# Reshaping a minibinder for a Pontibacter STAS/SEC14 protein

The target is a STAS/SEC14 domain-containing protein from Pontibacter, possibly one domain of it: MGKSVLVRNTLMLPDNILEVEKINFRLWIDFDVKLMYTEWILKPSAEEYQEVCNLCVKLIRRHAVECWIADSKLLTGFPTQVQQPILHQVALSLLGCSLKKIARIIEKDSESIIMFENISSSLKERHISDIEVEQFITFEDAADWIGMIRG

The starting design is a 65-residue minibinder: MSAAETLRALIRNGTPEEIDAFLREIDRSGDSSSWAAFRAALRDASWDERPVIFRLMFRYRRRRR

Folding the sequences together gives this model.
């Protein structure tokens, strides 16, 4: 239980936004644009990773989130053998919900890219999910892709 | 000043009408684009600024058809 809120100041957040802050993780949901943004503050344990993923699924379903930008840069080096089964479980838990796009922000790391592509391809191949999933290096590229409504 | 710096200043101190007029002028003039201004603003944004900038970007793009 560090001072995870020391730098966080929620002054002047626009209306209709939910913010959640934990020691190792933070997020906001904008109910107008139906977007959830998440980011890691500290590298998690396997248990913490599972708990946060469960929370994200719950929030997406509860609030009919349509777009998810997930900053996963701090997960660089976090064991893929821990991530992969949990992410697969997350993907299955999101079936039939409102979610349309997931943008994952990563560091340039081939292991992370391959792991995520394997999960995404598996779900697409089985025609289980229509959720579009892409990986990006920067927030602005992810945001641009999420907001890509031509016109 | 850059379009991104101007946009961030207007977000802090301007009215919705001033922001909309600025974005339309950028697109009309052709010197830059509102898309580039939003991207640069998001790149430089603090945690507290990101949801505001993204909401404006999303709403503006929808209105432009």
């Amino acid at each position: 239980m560090g001072k995870s809120v020391l730098v966080r100041n929620t002054l002047m957040l626009p209306d209709n936004i939910l913010e959640v802050e934990k020691i190792n993780f933070r997020l906001w949901i904008d109910f107008d644009v139906k977007l959830m943004y998440t980011e890691w503050i500290l590298k998690p344990s396997a248990e913490e990773y599972q708990e946060v993923c469960n929370l994200c699924v719950k929030l997406i379903r509860r609030h009919a989130v349509e777009c998810w930008i997930a900053d996963s840069k701090l997960l660089t080096g976090f064991p893929t053998q821990v991530q992969q089964p949990i992410l697969h479980q997350v993907a299955l838990s999101l079936l039939g919900c409102s979610l349309k796009k997931i943008a994952r922000i990563i560091e340039k790391d081939s292991e992370s890219i391959i792991m995520f592509e394997n999960i995404s391809s598996s779900l697409k191949e089985r025609h289980i999910s229509d959720i579009e999933v892409e990986q990006f290096i920067t927030f602005e590229d992810a945001a641009d892709w999420i907001g890509m409504i031509r016109g | 000043m850059s379009a991104a710096e101007t946009l961030r200043a207007l977000i802090r101190n301007g009215t919705p009408e001033e922001i909309d007029a600025f974005l339309r002028e950028i697109d009309r003039s052709g010197d830059s684009s509102s898309w580039a201004a939003f991207r640069a603003a998001l790149r430089d944004a603090s945690w507290d600024e990101r949801p505001v900038i993204f909401r404006l970007m999303f709403r503006y793009r929808r209105r432009r058809r």

The site spans the target's strands around Trp28, Leu35 and Tyr37, a helix running through Phe139 and Asp144, and loops bearing Pro14 and Asp32. The binder meets it mainly with its third and fourth helices. All structures and binding outcomes here are computational estimates, and none has been measured.

## Along the target's helix

Round 1 makes Met57→Asp and Phe58→Val in the binder's fourth helix. Met57 rests on the target's Ala143, and Phe58 on its Val33 and Gly147. Predicted binding is about unchanged, so the starting design stays. Asp57 finds no lasting partner and Val58 keeps only Val33, suggesting that the lost contacts contribute little here.

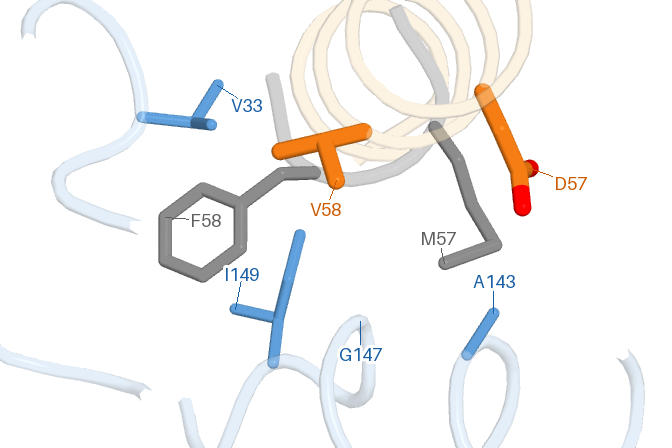
Met57→Asp and Phe58→Val near the target's Val33, Ala143 and Gly147, with old side chains gray, new ones orange and target residues blue. In every panel, a dashed line is a polar contact in that particular model; the text follows the consensus of the predictions, so the two can differ.

Round 2 tries Arg43→Ile in the third helix and Arg64→Ser in the tail. Arg43 lies against the target's Glu140, while Arg64 has no steady contact. The variant is predicted to bind more weakly and is dropped. Neither new residue engages the target, and a long, positive side chain probably suits acidic Glu140 better than a branched hydrocarbon.

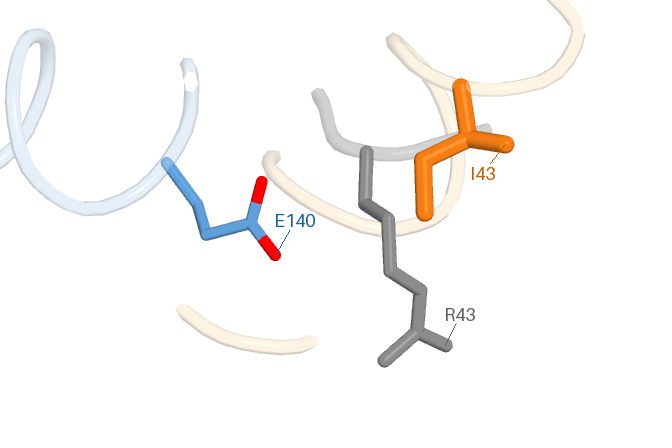
Arg43→Ile beside the target's Glu140.

## The strands and neighboring loops

Round 3 pairs Pro51→Phe with Arg65→Phe. Pro51, in the fourth helix, nestles against the target's Ile17 and Trp28, whereas the terminal Arg65 is free. This variant is predicted to bind far more weakly and is discarded. It has no reliable modelled placement, so contacts cannot be read, but a phenyl ring may overfill proline's space.

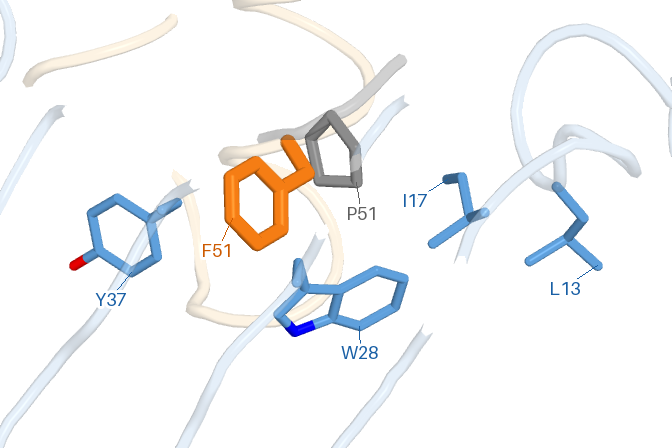
Pro51→Phe among the target's Leu13, Ile17, Trp28 and Tyr37.

Round 4 takes the same proline to Pro51→Gly and adds Arg59→Glu, further along the helix, where arginine forms a salt bridge with the target's Asp32. Predicted binding is again far weaker, with no trustworthy placement, and the pair is dropped. Glycine gives up both proline's nonpolar surface and its rigidity, while glutamate might repel Asp32.

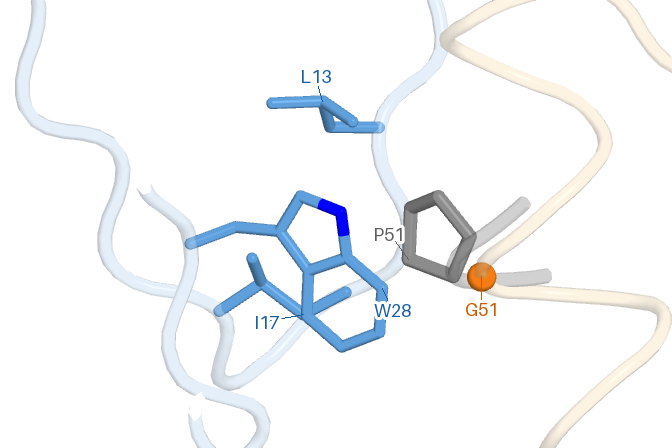
Pro51→Gly, overlaid on the earlier pose, with the target's Leu13, Ile17 and Trp28.

In round 5, the mutations are Trp47→Phe and Arg62→Lys. Trp47, early in the fourth helix, covers the target's Arg26, Leu27, Trp28, Tyr37 and Glu39 and hydrogen-bonds to its Glu19. Arg62, in the tail, grazes the target's Ile149. The variant is predicted to bind about as tightly, and is not adopted. Phe47 covers the same patch without the hydrogen bond, and Lys62 settles against Ile149. Aromatic coverage may suffice in this setting.

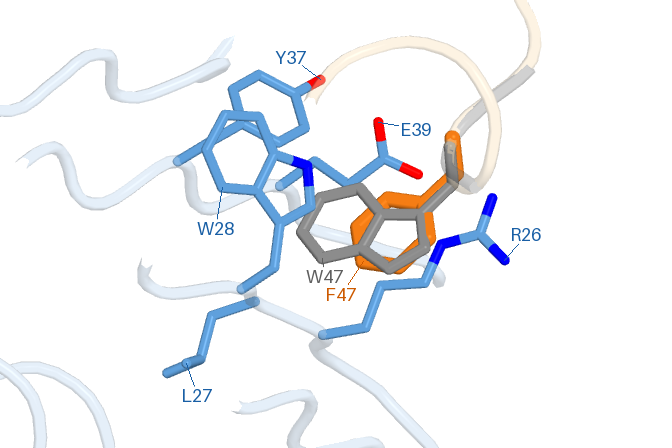
Trp47→Phe, with the old binder overlaid on the new pose, by the target's Arg26, Trp28, Tyr37 and Glu39.

Round 6 combines Arg43→His, opposite the target's Glu140, with Arg55→Glu in the fourth helix. Arg55 touches the target's Pro14, hydrogen-bonds to its Asp15 backbone and forms salt bridges with its Asp30 and Asp32. Binding is predicted to be much weaker, so both are discarded. No dependable complex emerges. Placing a negative charge among aspartates is a plausible cause, though His43 may contribute.

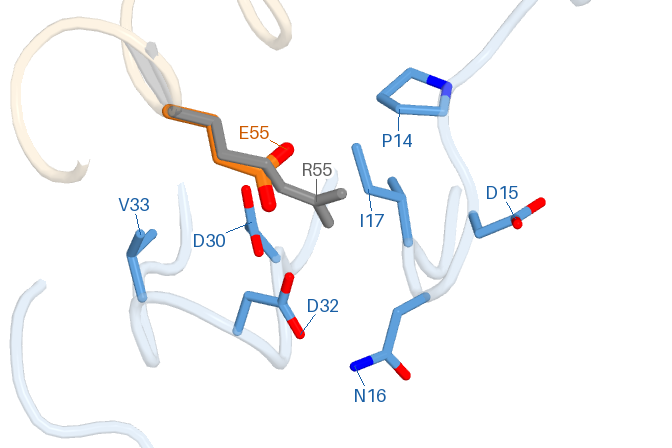
Arg55→Glu, overlaid on the earlier pose, near the target's Pro14, Asp15, Asp30 and Asp32.

## Between the strands and the helix

Round 7 introduces Phe54→Met and Phe58→Tyr, a turn apart on the fourth helix. Phe54 sits among the target's Val33, Leu35, Ala143 and Ile146, and Phe58 meets its Val33 and Gly147. The pair is predicted to bind more tightly and becomes the best design so far.

Met54 reaches the target's Trp28 and Phe139 while keeping Leu35 and Ala143. Tyr58 adds Ile146 and a hydrogen bond to the Ala143 backbone. Elsewhere, the binder's Arg43 gains a salt bridge to Glu140, and its Arg61 lets go of Asp144. A flexible chain may fit this hollow better than a rigid ring, and tyrosine supplies a hydroxyl, but their contributions cannot be separated.

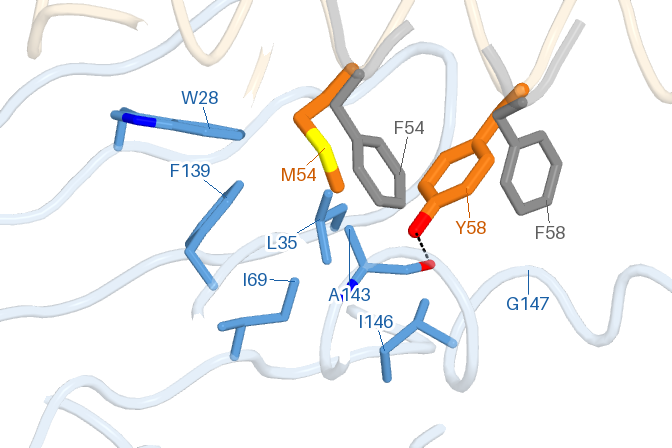
Phe54→Met and Phe58→Tyr with the target's Trp28, Leu35, Phe139, Ala143 and Ile146.

## The acidic rim and the strand face

Round 8 tests Arg39→Asn and Arg59→Pro. From the third helix, Arg39 forms salt bridges with the target's Asp141 and Asp144 and hydrogen-bonds to its Glu140 backbone. Arg59 pairs with the target's Asp32. The result is predicted to bind more weakly and is set aside. Asn39 keeps the hydrogen bond, but both positions lose their salt bridges and the binder shifts. Lost charge pairing could be responsible, as could proline straining the helix.

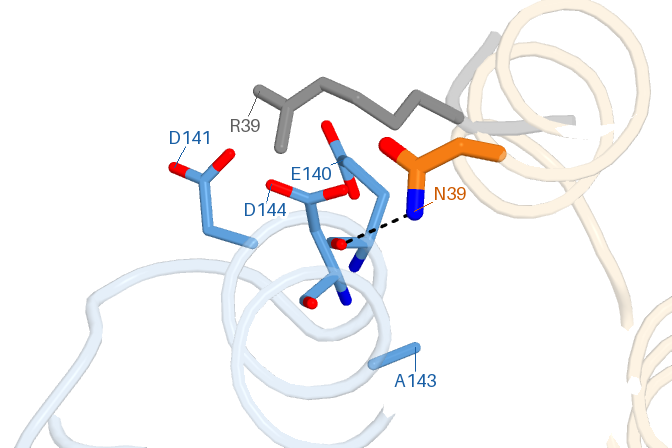
Arg39→Asn facing the target's Glu140, Asp141 and Asp144.

Round 9 couples Pro51→Phe with Val52→Met. Pro51 now leans on the target's Trp28, and Val52 on its Met12 and Pro14. Predicted binding is far weaker, and neither is kept. With no reliable placement to inspect, crowding is only an inference, but it fits the earlier Phe51 variant.

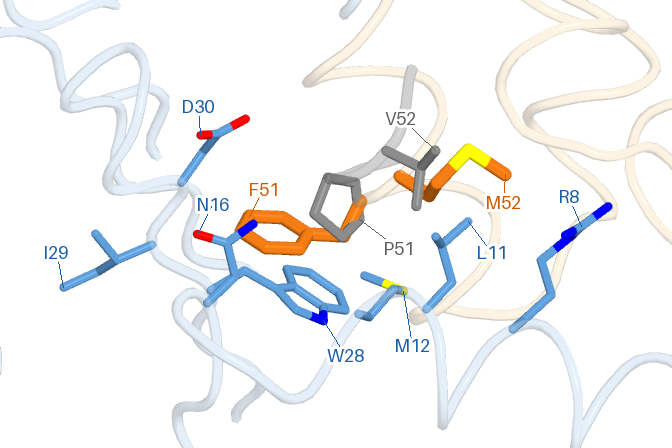
Pro51→Phe and Val52→Met near the target's Leu11, Met12 and Trp28.

Round 10 brings together Trp47→Phe and Arg59→Glu. Trp47 covers the target's strands, currently without a hydrogen bond, and Arg59 pairs with its Asp32. The variant is predicted to bind about equally well, leaving the best design so far in place. Phe47 preserves the coverage. Glu59 loses Asp32, but the binder's Arg55 picks up that salt bridge, perhaps compensating. This tolerance points toward Gly51 as the larger problem in round 4.

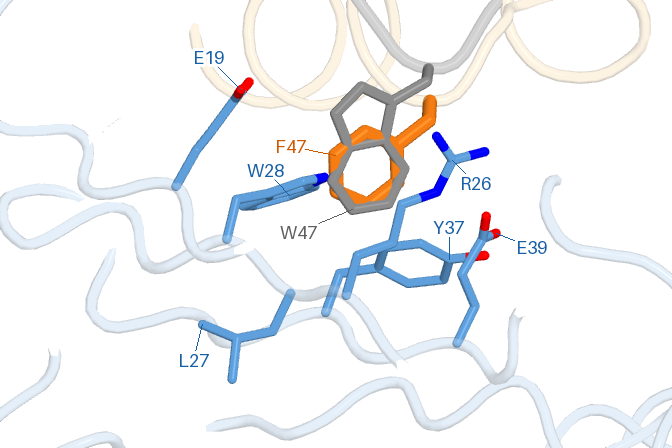
Trp47→Phe over the target's Arg26, Leu27, Trp28, Tyr37 and Glu39.

## Around the target's Phe139

Round 11 makes Arg50→Lys and Arg62→Pro. Arg50, in the fourth helix, touches the target's Phe139, hydrogen-bonds to its Tyr37 and forms a salt bridge with its Glu39. Arg62 only brushes the target's Asp32 and Val33. Tighter binding is predicted, and both mutations are carried forward.

Lys50 lies against Tyr37 and Phe139 without arginine's polar bonds, and Pro62 has no steady partner. The binder shifts, its Arg55 and Arg64 gaining salt bridges to Asp32 and Asp144 while its Tyr58 loses the hydrogen bond. The benefit may come from this overall reseating.

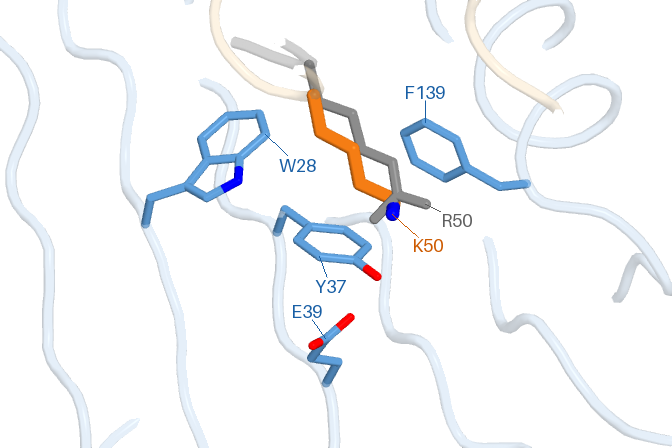
Arg50→Lys among the target's Trp28, Tyr37, Glu39 and Phe139.

Round 12 changes two neighbors, Ile53→Leu and Met54→Leu. Ile53 has no steady target contact, while Met54 meets the target's Trp28, Leu35, Phe139 and Ala143. This design is predicted to bind more tightly and takes over as the best design so far.

Leu54 keeps all of these but Ala143, and Leu53 stays off the target. The binder moves again, bringing its Arg12 and Glu49 onto the target's Leu11 and its Met57 onto Ala143. Leucine may fill the hollow with less flexibility to lose than methionine, and at 53 it may support the helix better than isoleucine.

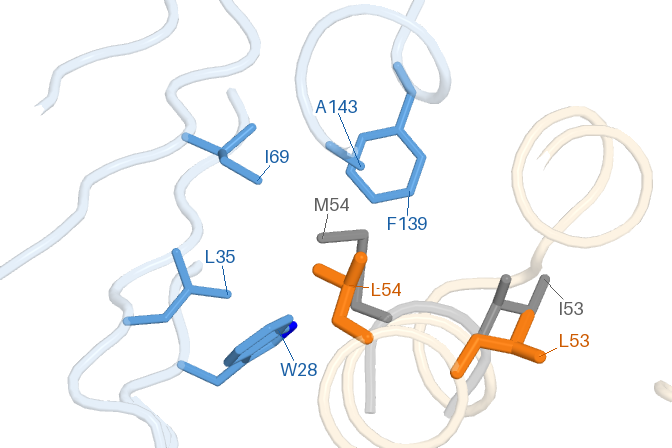
Ile53→Leu and Met54→Leu with the target's Trp28, Leu35, Phe139 and Ala143.

## From Glu140 across to Glu19 and Leu11

Round 13 tries Arg43→Lys and Trp47→Phe. Arg43 holds its salt bridge with the target's Glu140, and Trp47 now both presses against and hydrogen-bonds to the target's Glu19. Despite their conservative look, the mutations are predicted to make binding far weaker, and are dropped. Lys43 touches Glu140 without the salt bridge. Phe47 loses Glu19, though its backbone bonds to Trp28, and the binder's Leu54 slips off Leu35. Either mutation could be responsible.

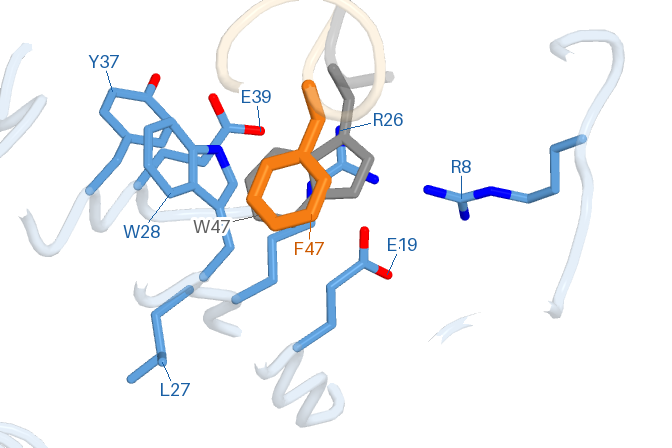
Trp47→Phe near the target's Glu19, Arg26, Trp28 and Tyr37.

Round 14 joins Trp47→Phe, on the same strand patch, with Asp48→Arg, whose aspartate skims the target's Leu11. The variant is predicted to bind more weakly and is not kept. Arg48 gains the target's Leu13 and a salt bridge to its Glu19, but Phe47 cannot hydrogen-bond to that side chain, and Leu54 again leaves Leu35. New contacts at the edge apparently do not offset what is lost.

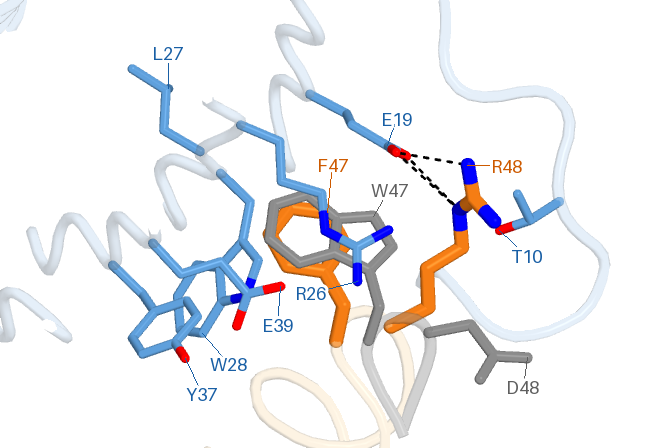
Trp47→Phe and Asp48→Arg by the target's Glu19, Arg26 and Trp28.

Round 15 makes Glu49→Ala and Leu54→Ile. Glu49 rests on the target's Leu11, and Leu54 on its Trp28, Leu35 and Phe139. A large drop in binding is predicted, so the pair is discarded. Ala49 hardly reaches Leu11, and Ile54 trades Trp28 and Leu35 for Ala143. Isoleucine branches closer to the backbone, which may keep it from reaching the strands, although Ala49 could share the blame.

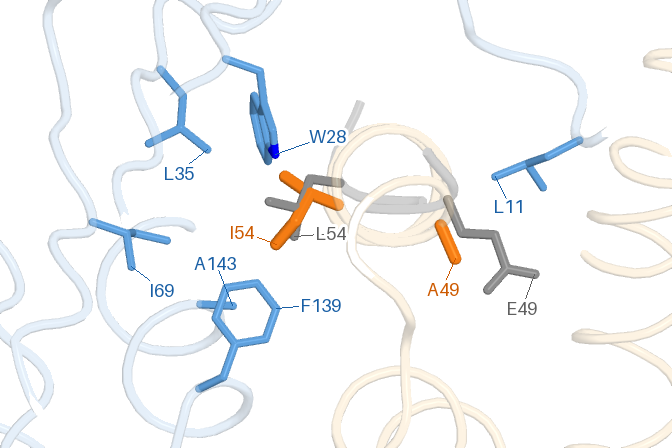
Glu49→Ala and Leu54→Ile with the target's Leu11, Trp28, Leu35 and Phe139.

Round 16 tests Arg43→Gly and Arg59→Lys, at the salt bridges to the target's Glu140 and Asp32, respectively. Weaker binding is predicted, and both are dropped. Gly43 scarcely meets Glu140, and Lys59 finds no partner. Since losing Arg59 was tolerated in round 10, position 43 is the likelier cause.

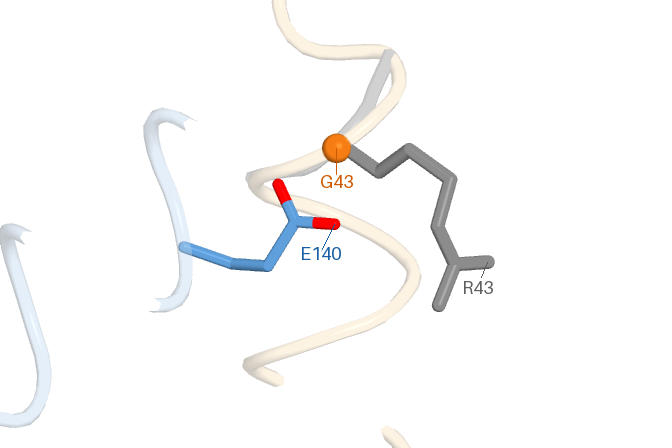
Arg43→Gly beside the target's Glu140.

Round 17 combines Arg8→Leu, at a first-helix position with no steady target contact, and Trp47→Phe, at the ring bonded to the target's Glu19. This variant is predicted to bind far more weakly and is set aside. Leu8 stays off the target. Phe47 keeps the patch but loses the Glu19 hydrogen bond, and Leu54 once more loses Leu35. Phenylalanine was tolerated in earlier designs, so the reseated binder may depend more on tryptophan, though no round tests it alone.

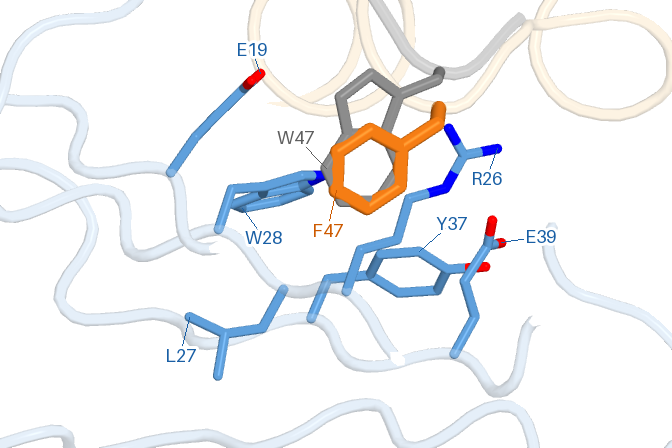
Trp47→Phe against the target's Glu19, Arg26, Trp28, Tyr37 and Glu39.

## What the target wants

The best design overall comes from round 12: MSAAETLRALIRNGTPEEIDAFLREIDRSGDSSSWAAFRAALRDASWDEKPVLLRLMYRYRPRRR

It carries Arg50→Lys, Ile53→Leu, Phe54→Leu, Phe58→Tyr and Arg62→Pro. It is predicted to bind far more tightly than the starting design, with a confidently modelled interface.

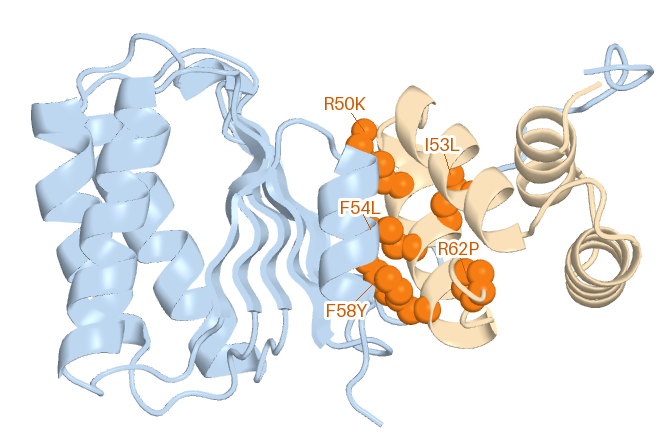
The final complex, with the target pale blue, the binder pale orange and side chains that differ from the start as orange spheres.

The predictions favor a largely nonpolar center on the binder's fourth helix. That means tryptophan at 47 across the target's strands, compact proline at 51 against its Trp28, and leucine at 54 spanning its Trp28, Leu35 and Phe139. Alongside, the favored designs place Lys50 against the target's Tyr37 and Phe139, and Tyr58 by its Ile146 and Ala143 backbone.

Around this center, the predictions favor arginines facing the target's acids: binder position 39 toward Asp141 and Asp144, 43 toward Glu140, and 55 toward Asp15, Asp30 and Asp32. Position 59 appears more forgiving.

They disfavor phenylalanine or glycine at 51, a negative charge at 55, isoleucine at 54, replacing Arg43 and, in the final pose, shrinking Trp47. Because the mutations all came in pairs, each of these preferences is an inference, firmest where different pairings agree.